The target is integration host factor from Eggerthellaceae.

Target sequence: MSARKARAALKVRIKIGEVFVADAMAHPDAQDMRVKQFIMAFPGFGCARAEAVMRAAKIAETRRVRSLGTRQRSRLVEILAQG

Starting nanobody, numbered sequentially along the chain: QVQLVESGGGLVQAGGSLRLSCAASGLNFILQLMGWFRQAPGKEREFVAAITNVGRTNYADSVKGRFTISRDNSKNTQYLQMNSLKPEDTAVYYCAARLTSDPTNPDSVHYWGQGTQVTVSS

Modelled complex:
């Protein structure tokens, strides 16, 4: 399966509630995703909400999931979990 | 802050029914794998039921066919309908929210409620 197809399949599984935030963030197929696109895979997160989450977590627009440090990952999970 | 508040526990005779509710606040409910655990005196906390944000359910074998979990995402609330109750169902029942896909491991629970006592007498 190509990397593009694998990411698309993960996004579907996230949207339908099969893969939750912590498991999704650790998933191999999420690592090369832009953080904004990762957030937008979750139900209820459009562009504006994803941008707000990134600002709250102090994550630059261009960052990919693999580049997040432990503190940033924990903070992102916390913000998503608590809205 | 995150709060999970259970209600609906109490004393009931064997064969009876109870409906538990758990109201959630301070969390993004739709992103949670919601569930119930229980703990009887002198025993470890054990899995009872879980429900995904799209309504897929999972049950412990000991409660299958008797208990039904449900959730109302618009009210940030989950429910546990408990029918055909037995004395061995006596326990403190805990609302659980998790951000992982594992429904059964209590160590994966991200948020716990305070618990509600359910007592089933013979």

All structures and binding effects here are computed, not measured, and may be mistaken.

## Round 1: Leu27→His and Asn28→Ile

In the binder's CDR1, Leu27 grazes target Ala81 and Gln82, while Asn28 hydrogen-bonds to the backbone of target Leu80 and Ala81. The predicted effect is negative, and the starting design remains the incumbent. The variant has no reliable pose. Isoleucine's side chain cannot hydrogen-bond, which may matter at this helix end.

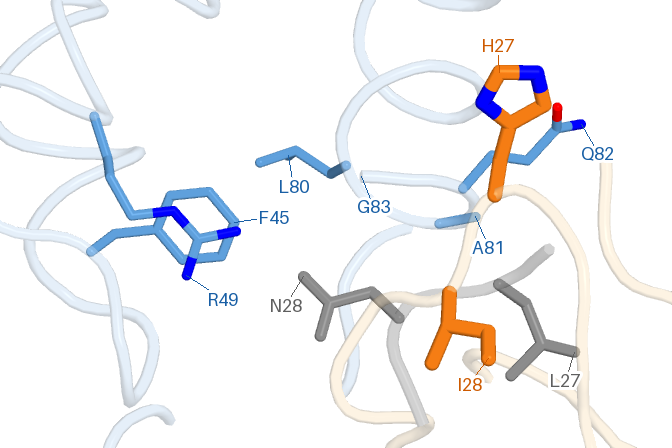
Leu27→His and Asn28→Ile overlaid on the earlier pose near target Leu80, Ala81 and Gln82, with old side chains gray, new ones orange and target residues blue. Dashes in these pictures mark polar contacts in a single prediction; the description keeps to bonds found in a majority of the models.

## Round 2: Leu27→Phe and Asp102→Leu

Leu27, at the edge of the interface, becomes aromatic, and CDR3's Asp102, which has no steady target contact, loses its charge. The pair is predicted to destabilize the complex and is dropped. Its placement is uncertain, and the sparse original contacts offer no explanation.

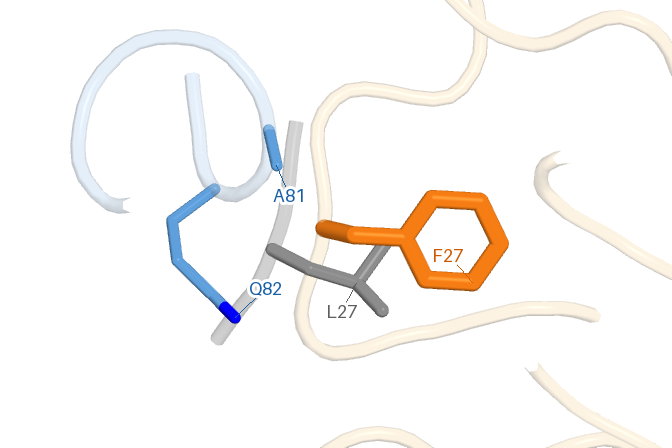
Leu27→Phe beside target Ala81 and Gln82.

## Round 3: Gly26→Ala and Leu33→Asn

In CDR1, Gly26 brushes target Gln82 and Leu33 packs against target Phe20. The predicted effect is negative, so the incumbent stays. No dependable pose emerges. A polar amide is plausibly a poorer partner than leucine for the phenyl ring, though losing glycine's flexibility could also hurt.

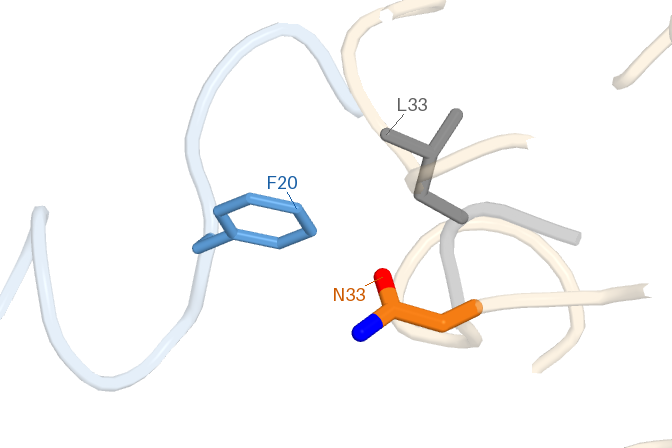
Leu33→Asn beside target Phe20.

## Round 4: Gln32→Leu

CDR1's Gln32 hydrogen-bonds to the backbone of target Ala81. Replacing it is predicted to stabilize the complex, and Leu32 is carried forward. The leucine gives up that bond and only skims target Phe20. A nonpolar side chain may suit these hydrophobic surroundings better than an amide, which is costly to strip of water.

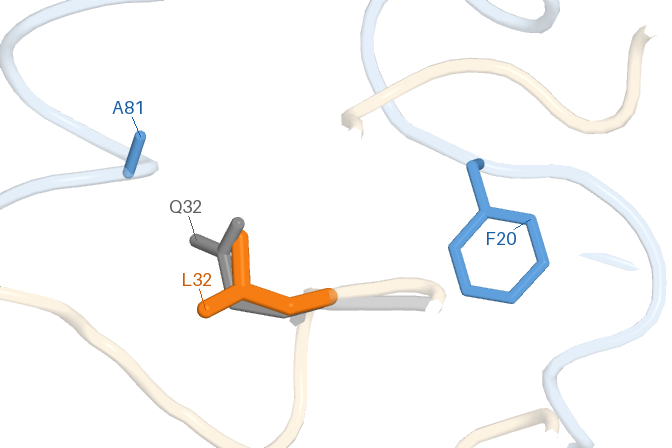
Gln32→Leu with target Phe20 and Ala81.

## Round 5: Asn28→Asp and Ile30→Phe

Binder Asn28 bonds to the target backbone at Leu80 and Ala81, and Ile30 rests on target Pro43. The predicted effect is strongly negative, and neither mutation is kept. With the pose unresolved, the causes are conjectural: aspartate's side chain cannot donate a hydrogen bond to a carbonyl, and phenylalanine may crowd the proline.

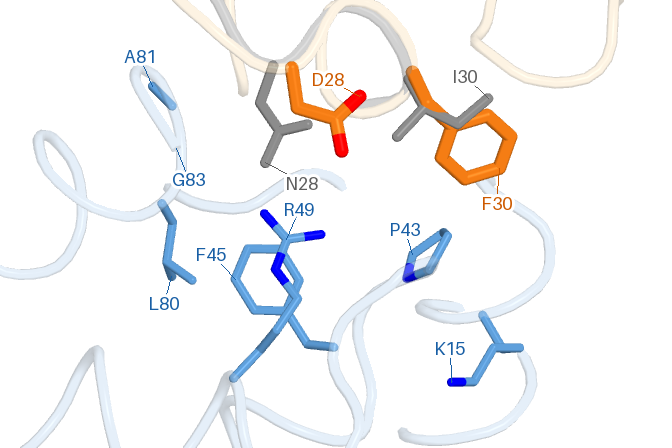
Asn28→Asp and Ile30→Phe overlaid on the earlier pose near target Pro43, Leu80 and Ala81.

## Round 6: Leu32→Ala and His110→Arg

Binder Leu32 lightly touches target Phe20, whereas CDR3's His110 has no lasting contact. These mutations are predicted to destabilize the complex greatly and are discarded. The variant cannot be placed reliably. Alanine may leave a gap at position 32, but the arginine could equally be responsible.

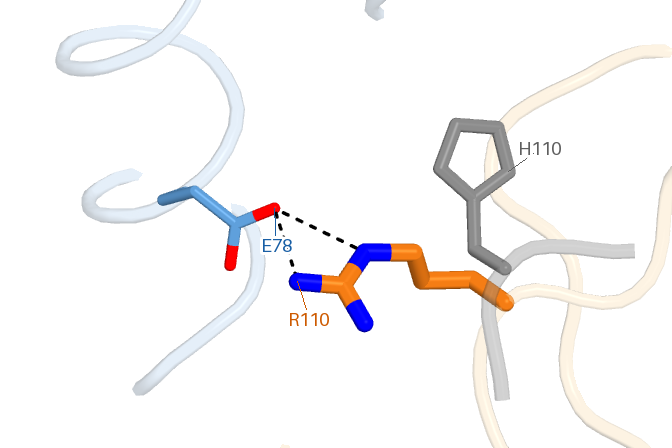
His110→Arg near target Glu78.

## Round 7: Asn105→Asp

Asn105 lies in CDR3 without steadily touching the target. Making it acidic has a negative predicted effect, and the incumbent holds. Asp105 finds no partner either, yet binder Leu31 loses its packing on target Phe45, and Val54 on target Ile16. This suggests an indirect shift in how the loops sit.

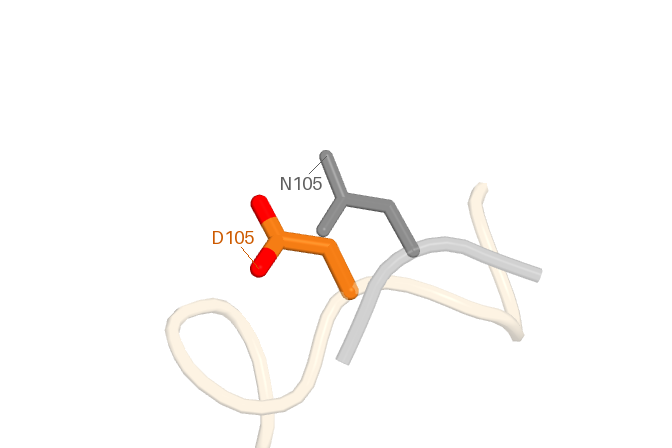
Asn105→Asp, with no target residue close enough to draw.

## Round 8: Leu31→Ile and Ser101→Val

CDR1's Leu31 nestles among target Val21, Phe42, Pro43, Phe45 and Leu80. CDR3's Ser101 hydrogen-bonds to target Asp23 through both backbone and side chain. The predicted effect is strongly negative, and the variant is set aside without a trustworthy pose. Isoleucine branches closer to the backbone and may fit the hydrophobic patch poorly, while valine lacks serine's hydroxyl.

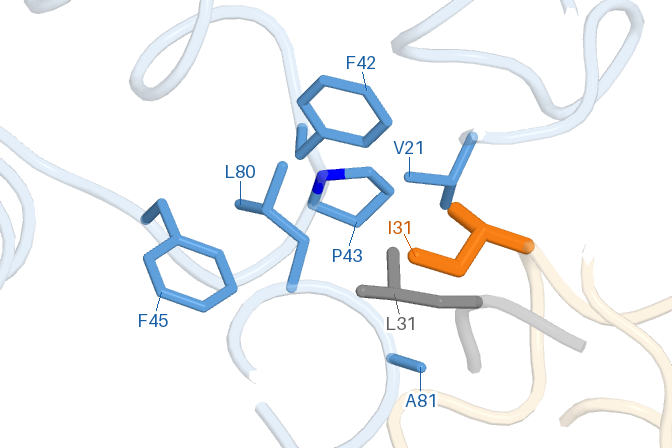
Leu31→Ile among target Val21, Phe42, Pro43, Phe45 and Leu80.

## Round 9: Ile30→Arg and Ser108→Asn

Binder Ile30 leans on target Pro43, and CDR3's Ser108 makes no stable contact. Together the mutations are predicted to destabilize the complex substantially, leaving the incumbent in place. Arg30 still packs on the proline, and Asn108 remains unengaged. Binder Asn53 gains contact with target Gly17, but Leu31 loses target Phe45, so a charge beside the hydrophobic patch may disturb its packing.

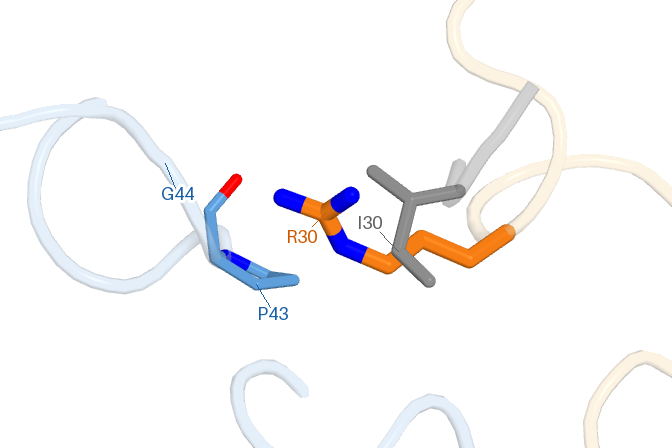
Ile30→Arg beside target Pro43 and Gly44.

## Round 10: Leu32→Phe and Ser101→Tyr

Binder Leu32 only grazes target Phe20, and Ser101 hydrogen-bonds to target Asp23. The predicted effect is strongly positive, making this variant the incumbent. Phe32 packs on target Ala81, which binder Asn28 no longer packs against. Tyr101 lies against Phe20 and keeps the backbone bond to Asp23, which binder Thr100 now also hydrogen-bonds. The rings probably bury more nonpolar surface, though their contributions cannot be separated.

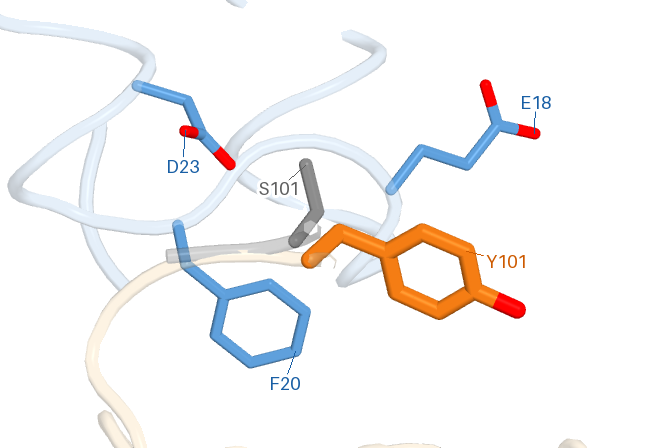
Ser101→Tyr with target Glu18, Phe20 and Asp23.

## Round 11: Thr52→Asn and Asn53→Val

In CDR2, Thr52 packs against target Phe20, while Asn53 skims target Ile16, Gly17, Phe20 and Pro43. A large destabilization of the complex is predicted, so neither mutation stays. The binding geometry becomes uncertain. Either change might reshape CDR2 where it meets the target's Phe20 loop.

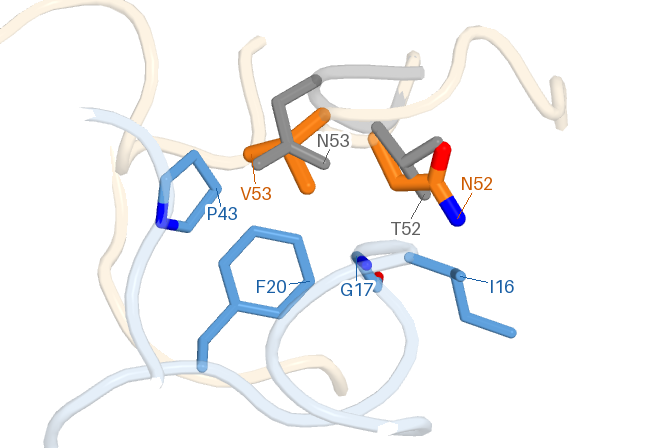
Thr52→Asn and Asn53→Val overlaid on the earlier pose near target Ile16, Gly17, Phe20 and Pro43.

## Round 12: Arg98→Leu and Asn105→Asp

In CDR3, Arg98 has only glancing contact with target Phe20, and Asn105 has no steady partner. The predicted effect is positive, and both mutations join the incumbent. Neither new residue holds a target contact. Elsewhere, binder Asn53 now packs on Phe20, and Val54 and Tyr101 on target Gly17, while Thr100 loses its bond to target Asp23.

The loops may be settling differently. Asn105→Asp alone was unfavorable in round 7, which hints that Leu98 helps, but the background has also changed since then.

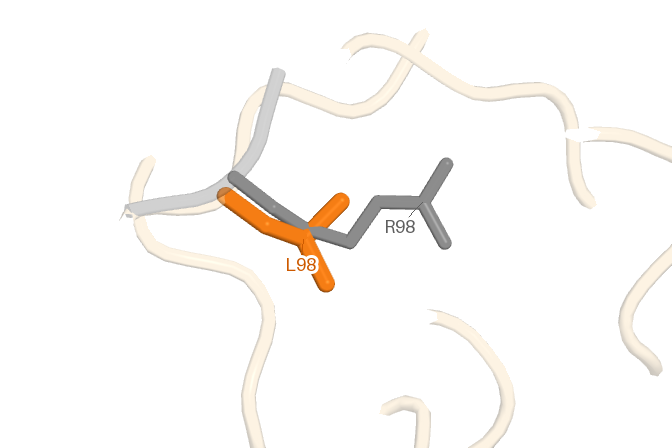
Arg98→Leu, with no target residue near enough to show.

## Round 13: Leu99→Val and Tyr101→Leu

CDR3's Leu99 packs on target Val21 and makes a backbone hydrogen bond with target Ala22. Tyr101 covers target Gly17, Glu18 and Phe20, and its backbone bonds to Asp23. The pair is predicted to destabilize the complex severely and is rejected. No clear pose results. Both replacements are smaller, so they may fall short of these surfaces.

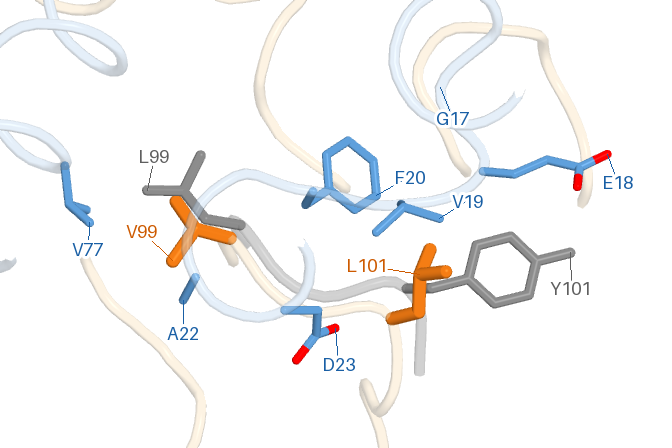
Leu99→Val and Tyr101→Leu near target Gly17, Glu18, Phe20, Ala22 and Asp23.

## Round 14: Asn28→Val and Leu31→Met

Binder Asn28 bonds to the backbone of target Leu80 and Ala81, and Leu31 packs on target Phe42, Pro43, Phe45 and Leu80. The predicted effect is strongly negative, and the incumbent is unchanged. The model cannot settle on a placement. Valine removes the hydrogen-bonding amide, and flexible methionine may fill the patch less snugly.

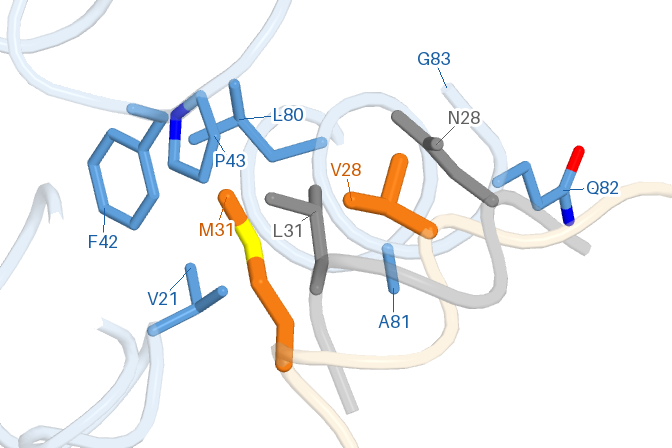
Asn28→Val and Leu31→Met near target Phe42, Pro43, Leu80 and Ala81.

## Round 15: Gly26→Asp and Tyr111→Lys

Binder Gly26 brushes target Gln82, and CDR3's Tyr111 hydrogen-bonds to target Glu78 and Gln82. This combination is predicted to destabilize the complex greatly and is not retained. Asp26 gains a backbone bond with target Gly83, but Lys111 holds no contact, despite the acidic Glu78 nearby. Binder Val2 loses Gln82, and Val54 and Tyr101 lose target Gly17. Tyrosine's rigid ring may present a polar group better than lysine's mobile chain.

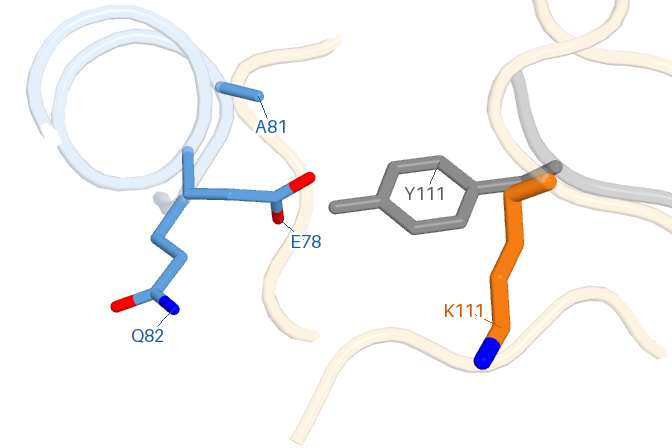
Tyr111→Lys beside target Glu78, Ala81 and Gln82.

## Round 16: Thr52→Val

Binder Thr52 rests against target Phe20, and this mutation swaps its hydroxyl for a methyl group. The predicted effect is strongly negative, so threonine stays. Val52 still packs on Phe20, but binder Asn53 loses that ring, and Val54 and Tyr101 lose target Gly17. With side-chain shape nearly unchanged, the hydroxyl probably helps organize CDR2.

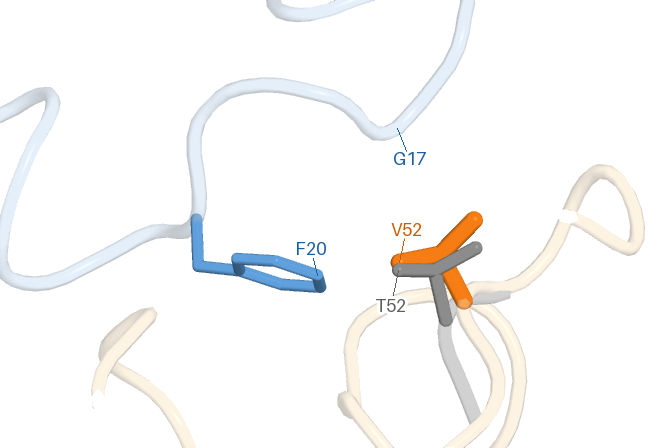
Thr52→Val with target Gly17 and Phe20.

## Round 17: Arg56→Lys and Thr100→Val

CDR2's Arg56 skims target Ile16, Gly17 and Glu18, and CDR3's Thr100 skims target Phe20, Ala22 and Asp23. The mutations are predicted to destabilize the complex, and the incumbent stands. Lys56 stays peripheral, Val100 packs on Asp23, and binder Leu31 regains target Val21. However, binder Val54 loses Gly17, and Tyr101 loses Gly17 and Glu18. Those losses, or a nonpolar group against a carboxylate, may outweigh the gains.

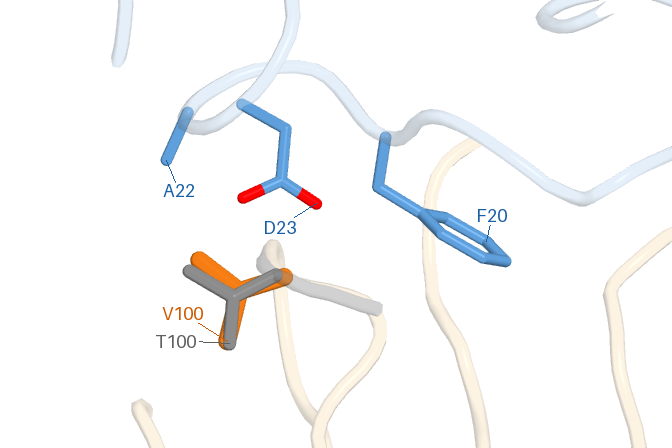
Thr100→Val near target Phe20, Ala22 and Asp23.

## Round 18: Ile30→Val and Leu99→Asn

Binder Ile30 packs on target Pro43, while Leu99 contacts target Val21 and bonds to the backbone of Ala22. The predicted effect is strongly negative, and both mutations are dropped. The pose is again doubtful. Valine shortens the reach toward the proline, and asparagine puts a polar group against a hydrophobic surface.

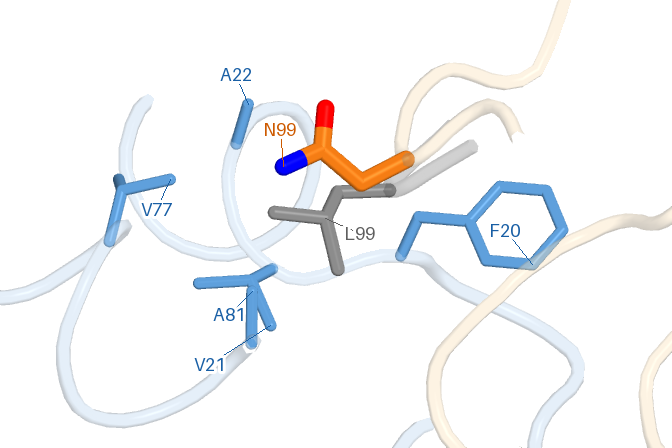
Leu99→Asn among target Phe20, Val21, Ala22, Val77 and Ala81.

## What this target wants

The best design comes from round 12 and carries Gln32→Phe, Arg98→Leu, Ser101→Tyr and Asn105→Asp. Its modelled interface is confident, and it is predicted to bind far better than the starting nanobody.

Final sequence: QVQLVESGGGLVQAGGSLRLSCAASGLNFILFLMGWFRQAPGKEREFVAAITNVGRTNYADSVKGRFTISRDNSKNTQYLQMNSLKPEDTAVYYCAALLTYDPTDPDSVHYWGQGTQVTVSS

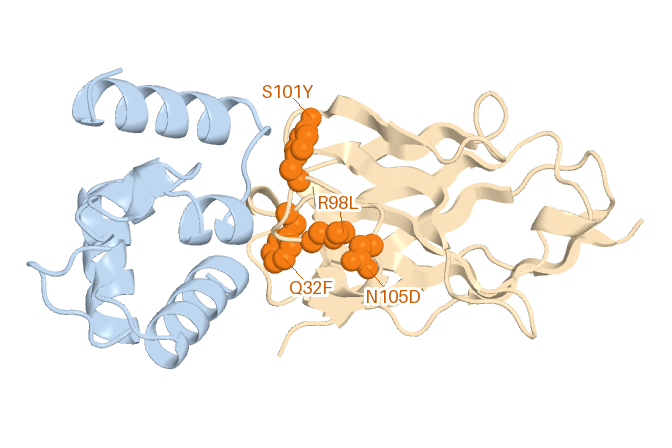
The final complex, with the target pale blue, the binder pale orange and side chains that differ from the start as orange spheres.

The predictions favor well-fitted hydrophobic side chains: binder Leu31 in the patch around target Phe42, Pro43, Phe45 and Leu80, Ile30 on Pro43, and Leu99 on Val21. They favor aromatic rings at binder positions 32 and 101, covering target Ala81 and the Gly17–Phe20 loop respectively. Target Phe20 is a hub, also met by binder Leu33, Thr52 and Asn53.

Polar groups are favored at particular sites. Binder Asn28 bonds to the target backbone at Leu80 and Ala81, Tyr111 to target Glu78 and Gln82, and His110 to Glu78. The backbone of CDR3 engages target Ala22 and Asp23, and binder position 52 appears to need threonine's hydroxyl.

The predictions argue against replacing binder Asn28, reshaping Leu31, shrinking Leu99 or Tyr101, and putting polar or charged groups at positions 30, 33 or 99. Most of these warnings come from paired mutations, so the case for any single position is tentative.